The target is a response regulator receiver domain-containing protein from Mucilaginibacter.

Target sequence: MCRLLIIDDNPIEHLILQRMIDSGNLFQHVSHSSDARVQIESLRENSSFNDKLPDLIFLDLHMPDFNGWEFLKHFKELIPLFNKTVDVYIVSSSIDPRDFSRSKNYPFVKSFVSKPFSKQTLNDTYLRYSAA

Starting nanobody, numbered sequentially along the chain: QVQLQQSGGGLVQAGGSLRLSCAASGRTSSIAIAGWFRQAPGKEREFVGGIIIDSGGTTYADSVRGRFTISRDDAKATVYLQMNSLKPEDTAVYYCATLDYYSMDQSSPRKLIWGQGTQVTVSS

Modelled complex:
């Protein structure tokens, strides 16, 4: 069962995504955060407890103070501590192709999704992580 | 758990104002995000506006920006939607919703908690 963590400082993203999750009965275990730095510390603290780690992270790039790129940099250092695979989907309104290219430097980033997140994309993602 | 009770609403002429209330009870200190949605006849429930409880930061749908304002009264655990300059297209059932935040507990399931809905009818 996939554990999803959503990191975004904008309440609209959390409310809309959770509404789609609820209406489709997708992702039975979802956590929300508006603070990427707090999440890095939580992931480090829980690194040996698979049932406390997400399997998939939806990560916004554009957050004040500690942005998505800073998250990815610190997350890379945590990967060797994990006993399971933790994938990242970047979810961004950026139209800059350099952001997509930059994301390729992080092998654990499995997708770059343009906002707004569609019902179809969310369902396809759920099916991908449910089939494992 | 959190329970939501809505009040306000009713019939108003175009150009008028209404204030909707959404009062939370139960474990209200765990509420991180609150918001308003609306559903017009034959349409899907759509986002109206939201607030992050800690920071007070608000976001609104384009169709209501500048006319609707979200506020809160922490002592009453209540979130308000002030609706001004109402138009007939604002006619809908309005729902408040909350989302608990367990930033340090990633294993907890999350679901939106919904209020019961309040009819708003704007006549021309």
């Amino acid at each position: 069962m996939c554990r999803l963590l959503i990191i975004d400082d904008n309440p609209i993203e959390h409310l809309i995504l959770q509404r789609m999750i609820d209406s489709g009965n997708l992702f039975q275990h979802v956590s929300h955060s508006s603070d990427a730095r707090v999440q890095i510390e939580s992931l480090r603290e829980n690194s040996s407890f698979n049932d406390k780690l997400p399997d998939l992270i939806f990560l916004d790039l554009h957050m004040p103070d500690f942005n998505g790129w800073e998250f990815l940099k610190h997350f890379k250092e945590l990967i060797p501590l994990f006993n399971k695979t933790v994938d990242v989907y970047i979810v961004s309104s950026s139209i800059d192709p350099r952001d997509f290219s930059r994301s390729k430097n992080y092998p654990f980033v499995k997708s770059f999704v343009s906002k707004p997140f569609s019902k179809q994309t969310l369902n396809d993602t759920y099916l991908r992580y449910s089939a494992a | 758990q959190v329970q939501l009770q809505q009040s306000g609403g009713g019939l108003v002429q175009a150009g008028g104002s209404l204030r909707l209330s959404c009062a939370a009870s139960g474990r209200t200190s765990s509420i991180a995000i609150a918001g308003w949605f609306r559903q017009a006849p034959g349409k899907e429930r759509e986002f109206v506006g939201g607030i992050i409880i800690d920071s007070g930061g608000t976001t609104y749908a384009d169709s209501v920006r500048g006319r609707f304002t979200i506020s809160r009264d922490d002592a009453k655990a209540t979130v308000y939607l002030q609706m001004n300059s109402l138009k007939p297209e604002d006619t809908a059932v309005y729902y408040c919703a909350t989302l608990d935040y367990y930033s340090m507990d990633q294993s907890s399931p999350r679901k939106l908690i919904w209020g019961q809905g309040t009819q708003v009818t704007v006549s021309s």

All structures here were computed, and the effect of each sequence change was inferred from those predictions rather than measured.

The first mutant carried S107L in the binder's CDR3, and the predicted verdict was improved binding. The serine had no consistent contact, whereas the leucine rested against H29 on a target strand. Nearby, the binder's Y102 gained a backbone hydrogen bond to the target's S31, and its M104 reached the target's R3 and L5. The larger, greasier side chain may have helped the loop settle against the target. This mutant became the baseline.

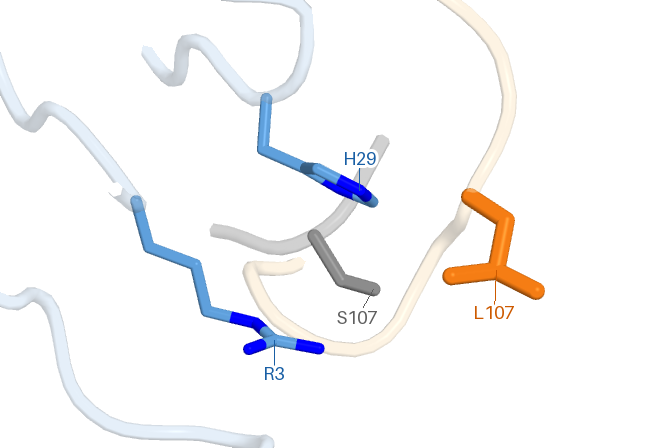
S107L near the target's R3 and H29, with the old binder overlaid on the new pose, the old side chain in gray, the new one in orange and target residues in blue. Here and below, any dashes link polar atoms that lie close in one sampled model; the text follows the consensus of the predictions, so the two can differ.

With T59V in CDR2 and Y101S in CDR3, predicted engagement of the target fell below the baseline. T59 had hydrogen-bonded to the target's N10 and touched P11 and I12, while Y101 had leaned on the target's H32. The mutant docked differently, with V59 against the target's L15, Q18 and H32 and S101 making no lasting contact. Valine lacks threonine's hydroxyl, which may have mattered, but the two replacements could not be separated. Both were dropped.

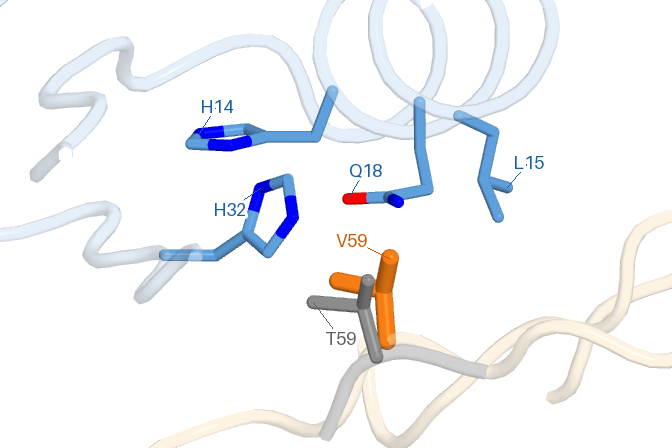
T59V with the target's H14, L15, Q18 and H32, the old binder overlaid on the new pose.

Relative to the baseline, I52P in CDR2 made the modelled interaction far weaker. The isoleucine had touched the target's P11 and S34, and proline kept only P11. The binder's T59 also lost its hold on the target's N10, and its I33 lost the target's H14. Proline restricts the backbone, so it may have distorted the loop and disturbed its neighbors. I52 stayed.

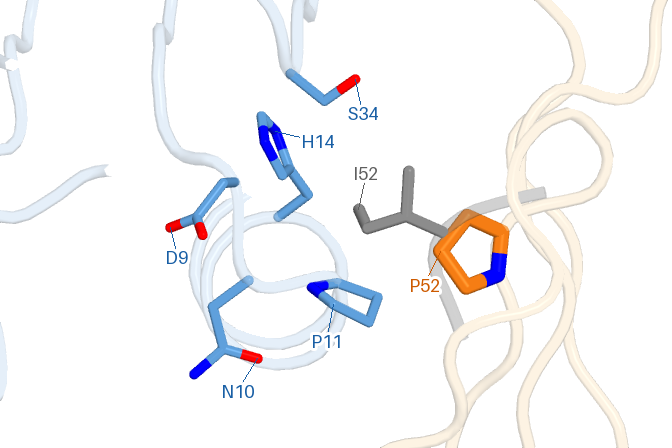
I52P with the target's N10, P11, H14 and S34.

Given G57R, also in CDR2, the binder was predicted to bind better. Glycine had only grazed the target's P11. Arginine lay along D9 and N10 in a target loop and formed a salt bridge with D9, a natural pairing of opposite charges. That apparently outweighed some losses in CDR3, where Y102 gave up its bond to the target's S31, D105 left the target's D51, and L107 left the target's H29. G57R joined the baseline.

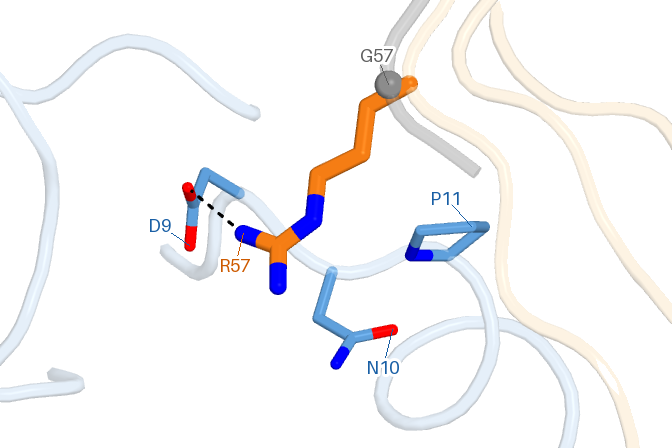
G57R with the target's D9, N10 and P11.

The CDR3 pair L99I and K111G seemed to hurt predicted binding badly. L99 had sat against the target's H14, Q18 and H32, and K111 against its D22. The mutant could not be placed reliably, so there were no new contacts to read. Glycine removes a positive side chain beside an acidic residue and loosens the backbone, but this mutant alone could not show which replacement was responsible. The pair was set aside.

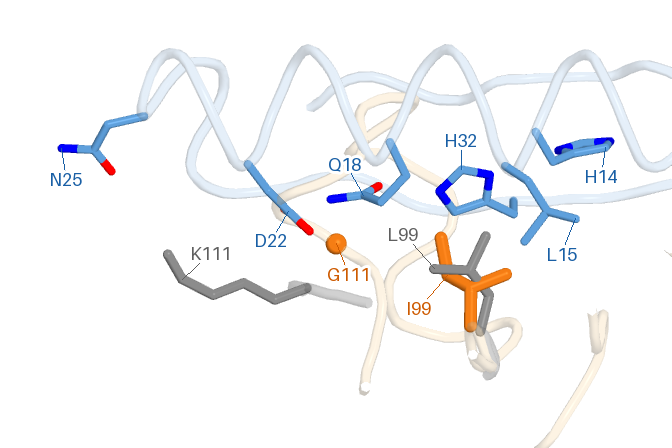
L99I and K111G overlaid on the earlier pose, with the target's H14, Q18, D22 and H32.

Computed binding held about steady with I52M. Isoleucine had been touching the target's D9, P11 and S34. Methionine kept the last two and traded D9 for H14, while the binder's D54 gained a hydrogen bond to the target's S34. A flexible hydrophobic side chain seemed to fill this spot about as well as a branched one, and the baseline was unchanged.

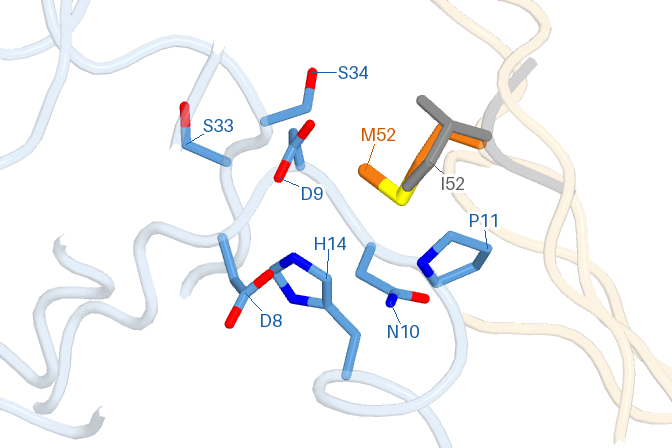
I52M with the target's D9, P11, H14 and S34.

For L99I together with Y101G, both in CDR3, the prediction was improved binding. I99 kept the leucine's contacts with the target's H14, Q18 and H32 and added L15, a hydrophobic partner on the same helix. Y101 had by now only brushed the target's H32, and glycine made no regular contact. A better fit at 99 or a freer loop at 101 could each explain the gain, and both replacements entered the baseline. Since isoleucine was tolerated here, K111G became the likelier cause of the earlier pair's setback, though it was never tried alone.

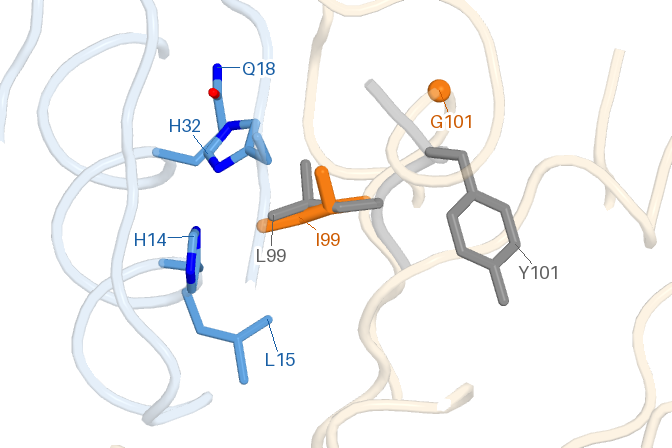
L99I and Y101G with the target's H14, L15, Q18 and H32.

L112R, near the end of CDR3, sharply reduced modelled engagement. The leucine had nestled against the target's Q18 and R19, with a backbone hydrogen bond to D22. In the mutant the binder shifted to another pose, and the arginine had no stable partner. Placing a positive charge beside the target's R19, where a hydrophobic side chain had fitted, was plausibly the problem. L112 was retained.

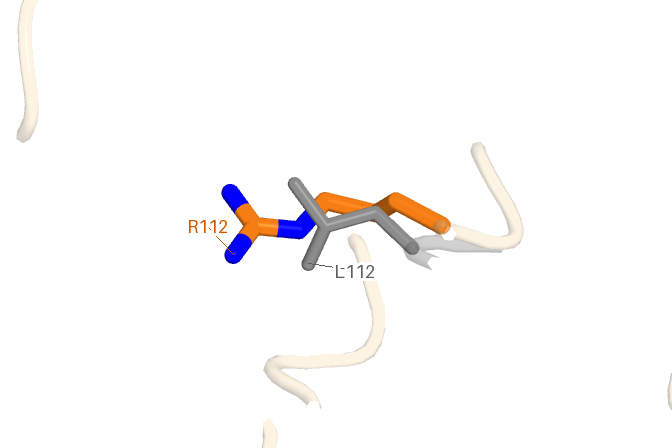
L112R with the old binder overlaid on the new pose, and no target residue close enough to be drawn.

Compared with the baseline, G35Y in CDR1 and R110L in CDR3 made the predicted interaction much weaker. G35 had been just within reach of the target's L15. R110 had made a backbone hydrogen bond to the target's Q18, and had both touched the target's V30 and hydrogen-bonded to its backbone. No trustworthy pose emerged for the mutant. Tyrosine may have been too bulky, and a leucine side chain cannot donate hydrogen bonds, but the blame could not be divided. Neither was kept.

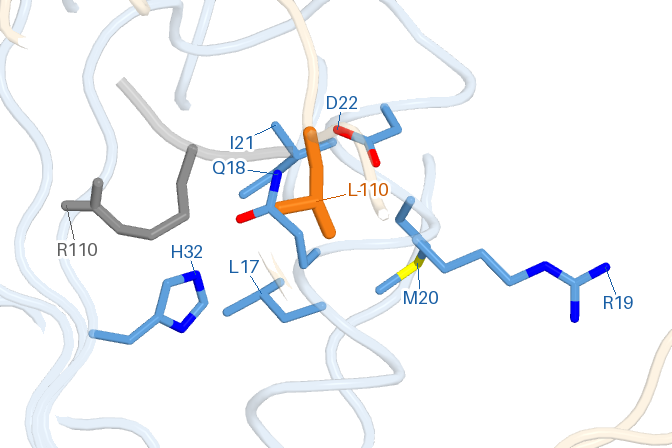
R110L overlaid on the earlier pose, with the target's Q18, R19, D22 and H32.

With Y102K in CDR3, the binder was expected to bind about as before. The tyrosine had skimmed the target's H32 and S33, and the lysine only skimmed its S31. Swapping an aromatic ring for a charge probably mattered little because neither was much engaged. The baseline kept Y102.

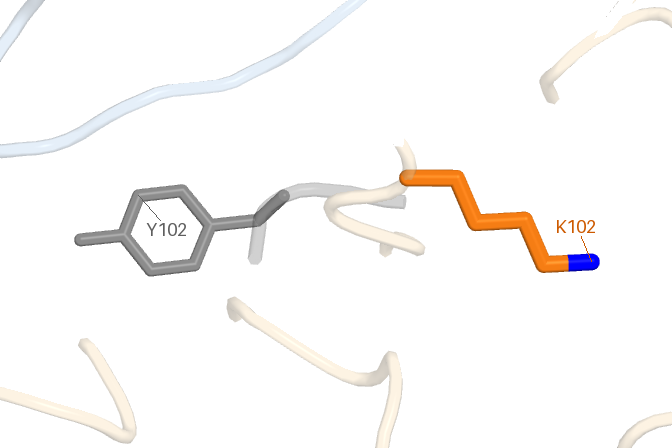
Y102K with the old binder overlaid on the new pose, and no target residue near enough to show.

I33V in CDR1 appeared to cost a great deal of predicted binding. Isoleucine had fitted against P11, H14 and L15 on the target helix, and valine, one carbon smaller, no longer reached H14. The binder's R57 also lost contact with the target's N10, and its R110 lost the bond to the backbone of the target's V30. Such scattered losses suggested that I33 helped seat the whole binder, and it remained in place.

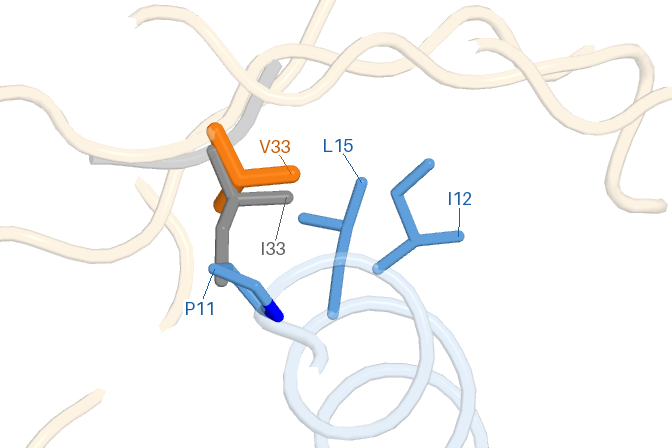
I33V with the target's P11, I12 and L15, the old binder overlaid on the new pose.

Modelled binding deteriorated steeply with A97R, at the base of CDR3. Alanine had made no persistent contact, and arginine formed a salt bridge with the target's D22. However, the binder's R110 lost its hydrogen bonds to the target's Q18 and V30, along with its packing against V30. The long side chain probably displaced that part of the loop, costing more than the new charge pair returned. It was not carried forward.

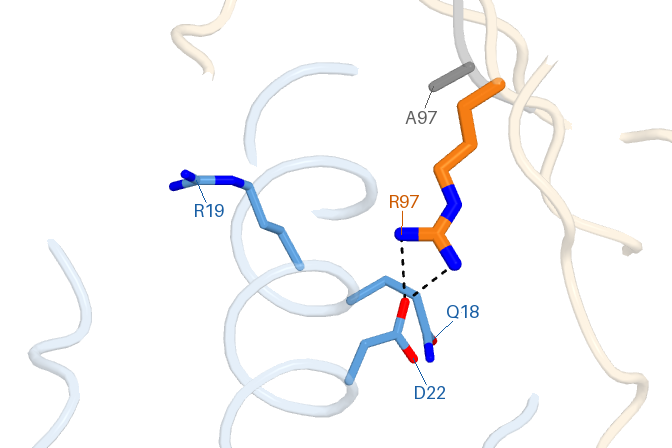
A97R with the target's Q18, R19 and D22.

The computed verdict on Y102L was essentially unchanged binding. Where tyrosine had only faint contact with the target's H32 and S33, the leucine residue made a backbone hydrogen bond to its S31, and the binder's M104 touched the target's L5. These additions brought no clear benefit. With tyrosine, lysine and leucine faring alike, position 102 looked permissive, and the baseline stood.

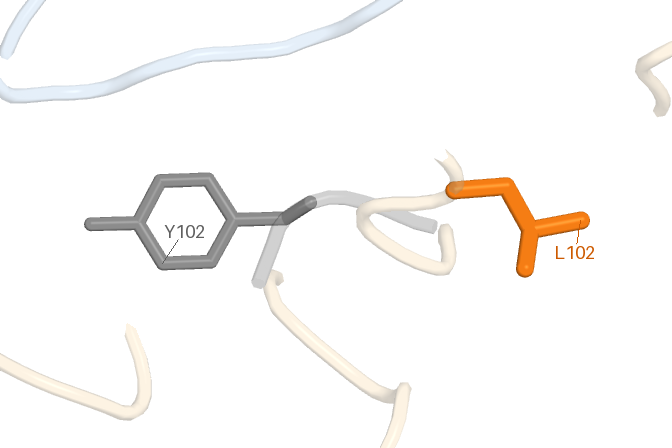
Y102L with the old binder overlaid on the new pose, and no target residue within drawing range.

R57Y in CDR2 left predicted engagement far below the baseline. Arginine had lain against the target's D9 and N10 and paired with the charge of D9. Tyrosine could not form that salt bridge, and the binder docked differently, with Y57 against the target's L15 and Q18. Along with the earlier gain over glycine, this suggested that the position rewarded positive charge more than bulk. R57 stayed.

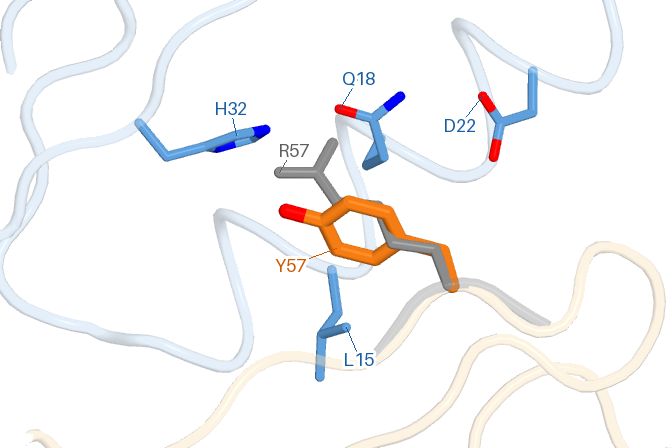
R57Y with the target's L15, Q18, D22 and H32, the old binder overlaid on the new pose.

Against the baseline, I99G in CDR3 greatly weakened the computed interaction. Isoleucine had bridged the target's helix, at H14, L15 and Q18, and its strand, at H32. With glycine there was no dependable pose. Leucine and isoleucine had both served here, so removing the side chain likely left a hollow in the interface and a floppier loop. I99 was kept.

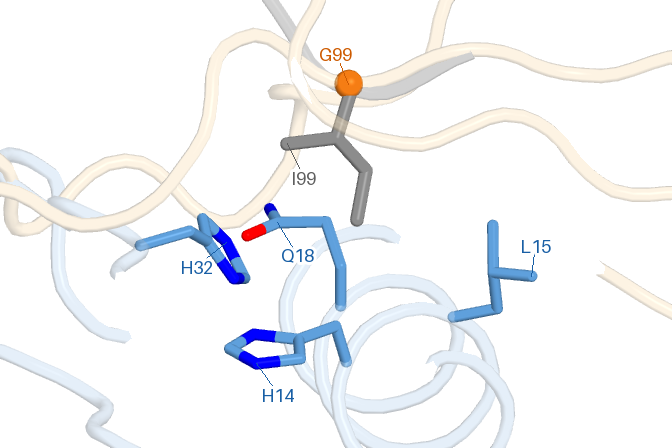
I99G overlaid on the earlier pose, with the target's H14, L15, Q18 and H32.

Given I52N, the binder was predicted to bind worse. Asparagine made a hydrogen bond to the target's S34 but gave up the isoleucine's packing against D9, P11 and S34. Taken with the methionine and proline mutants, this implied that position 52 needed a sizeable hydrophobic side chain on an undistorted loop. The replacement was dropped.

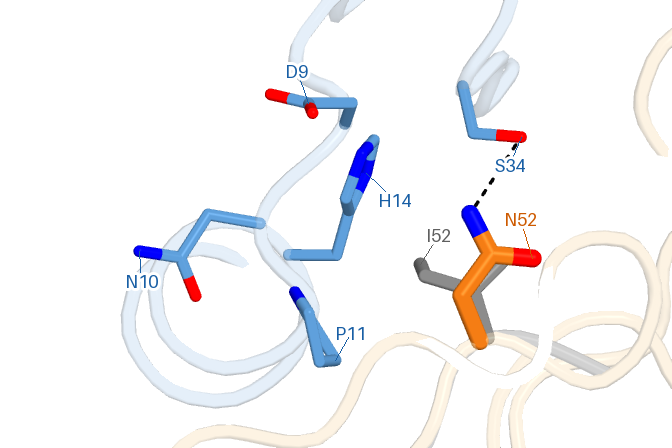
I52N with the target's D9, P11, H14 and S34.

I33T and G35S, both in CDR1, seemed very harmful to predicted binding. I33 had covered the target's P11, H14 and L15, with G35 at the fringe of L15, and the mutant's placement was too uncertain to interpret. Threonine is valine-sized and more polar, so the I33V result made it a reasonable suspect, although serine may also have crowded L15. The baseline did not change.

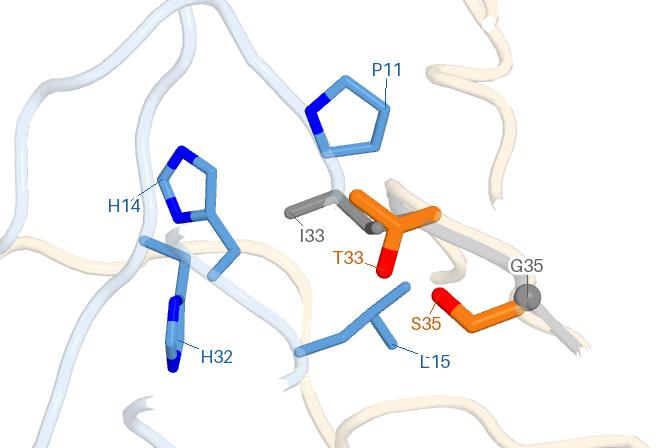
I33T and G35S overlaid on the earlier pose, with the target's P11, H14, L15 and H32.

The best design overall carried G57R, L99I, Y101G and S107L. It was predicted to bind far better than the starting nanobody, and its interface was modelled with confidence.

Final sequence: QVQLQQSGGGLVQAGGSLRLSCAASGRTSSIAIAGWFRQAPGKEREFVGGIIIDSGRTTYADSVRGRFTISRDDAKATVYLQMNSLKPEDTAVYYCATIDGYSMDQLSPRKLIWGQGTQVTVSS

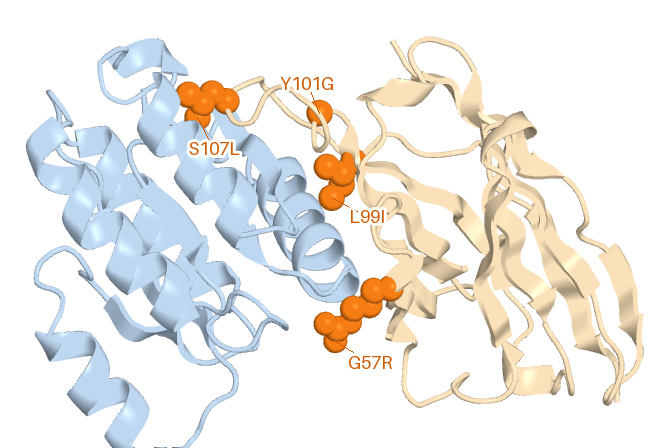
The whole final complex, with the target in pale blue, the binder in pale orange and the side chains that differ from the start as orange spheres.

For this target, the predictions favor hydrophobic cover along the helix from P11 to D22, with polar anchors at its edges. On the binder, that means a full-length isoleucine at 33, isoleucine or methionine at 52, an aliphatic side chain such as isoleucine at 99, and leucine at 112. The framework's F37 and F47 also covered the target's L15 and I16, and its R45 met the target's R19, though none of these was varied.

The clearest polar anchor was the binder's R57, paired with the target's D9. The models also support keeping T59 for the target's N10, R110 for its Q18 and V30, and K111 beside its D22, although these were only replaced in pairs. Binder position 102 tolerated varied side chains, and L107 helped when introduced but was not a lasting contact.

The predictions argue against shrinking binder positions 33 or 99, putting proline or asparagine at 52, or trading the charge at 57 for an aromatic ring. Glycine is the cautious choice at 35, where larger residues were tried only alongside other changes. Arginine is best avoided at 112, beside the target's R19, and at 97, where a new salt bridge came at the expense of established contacts.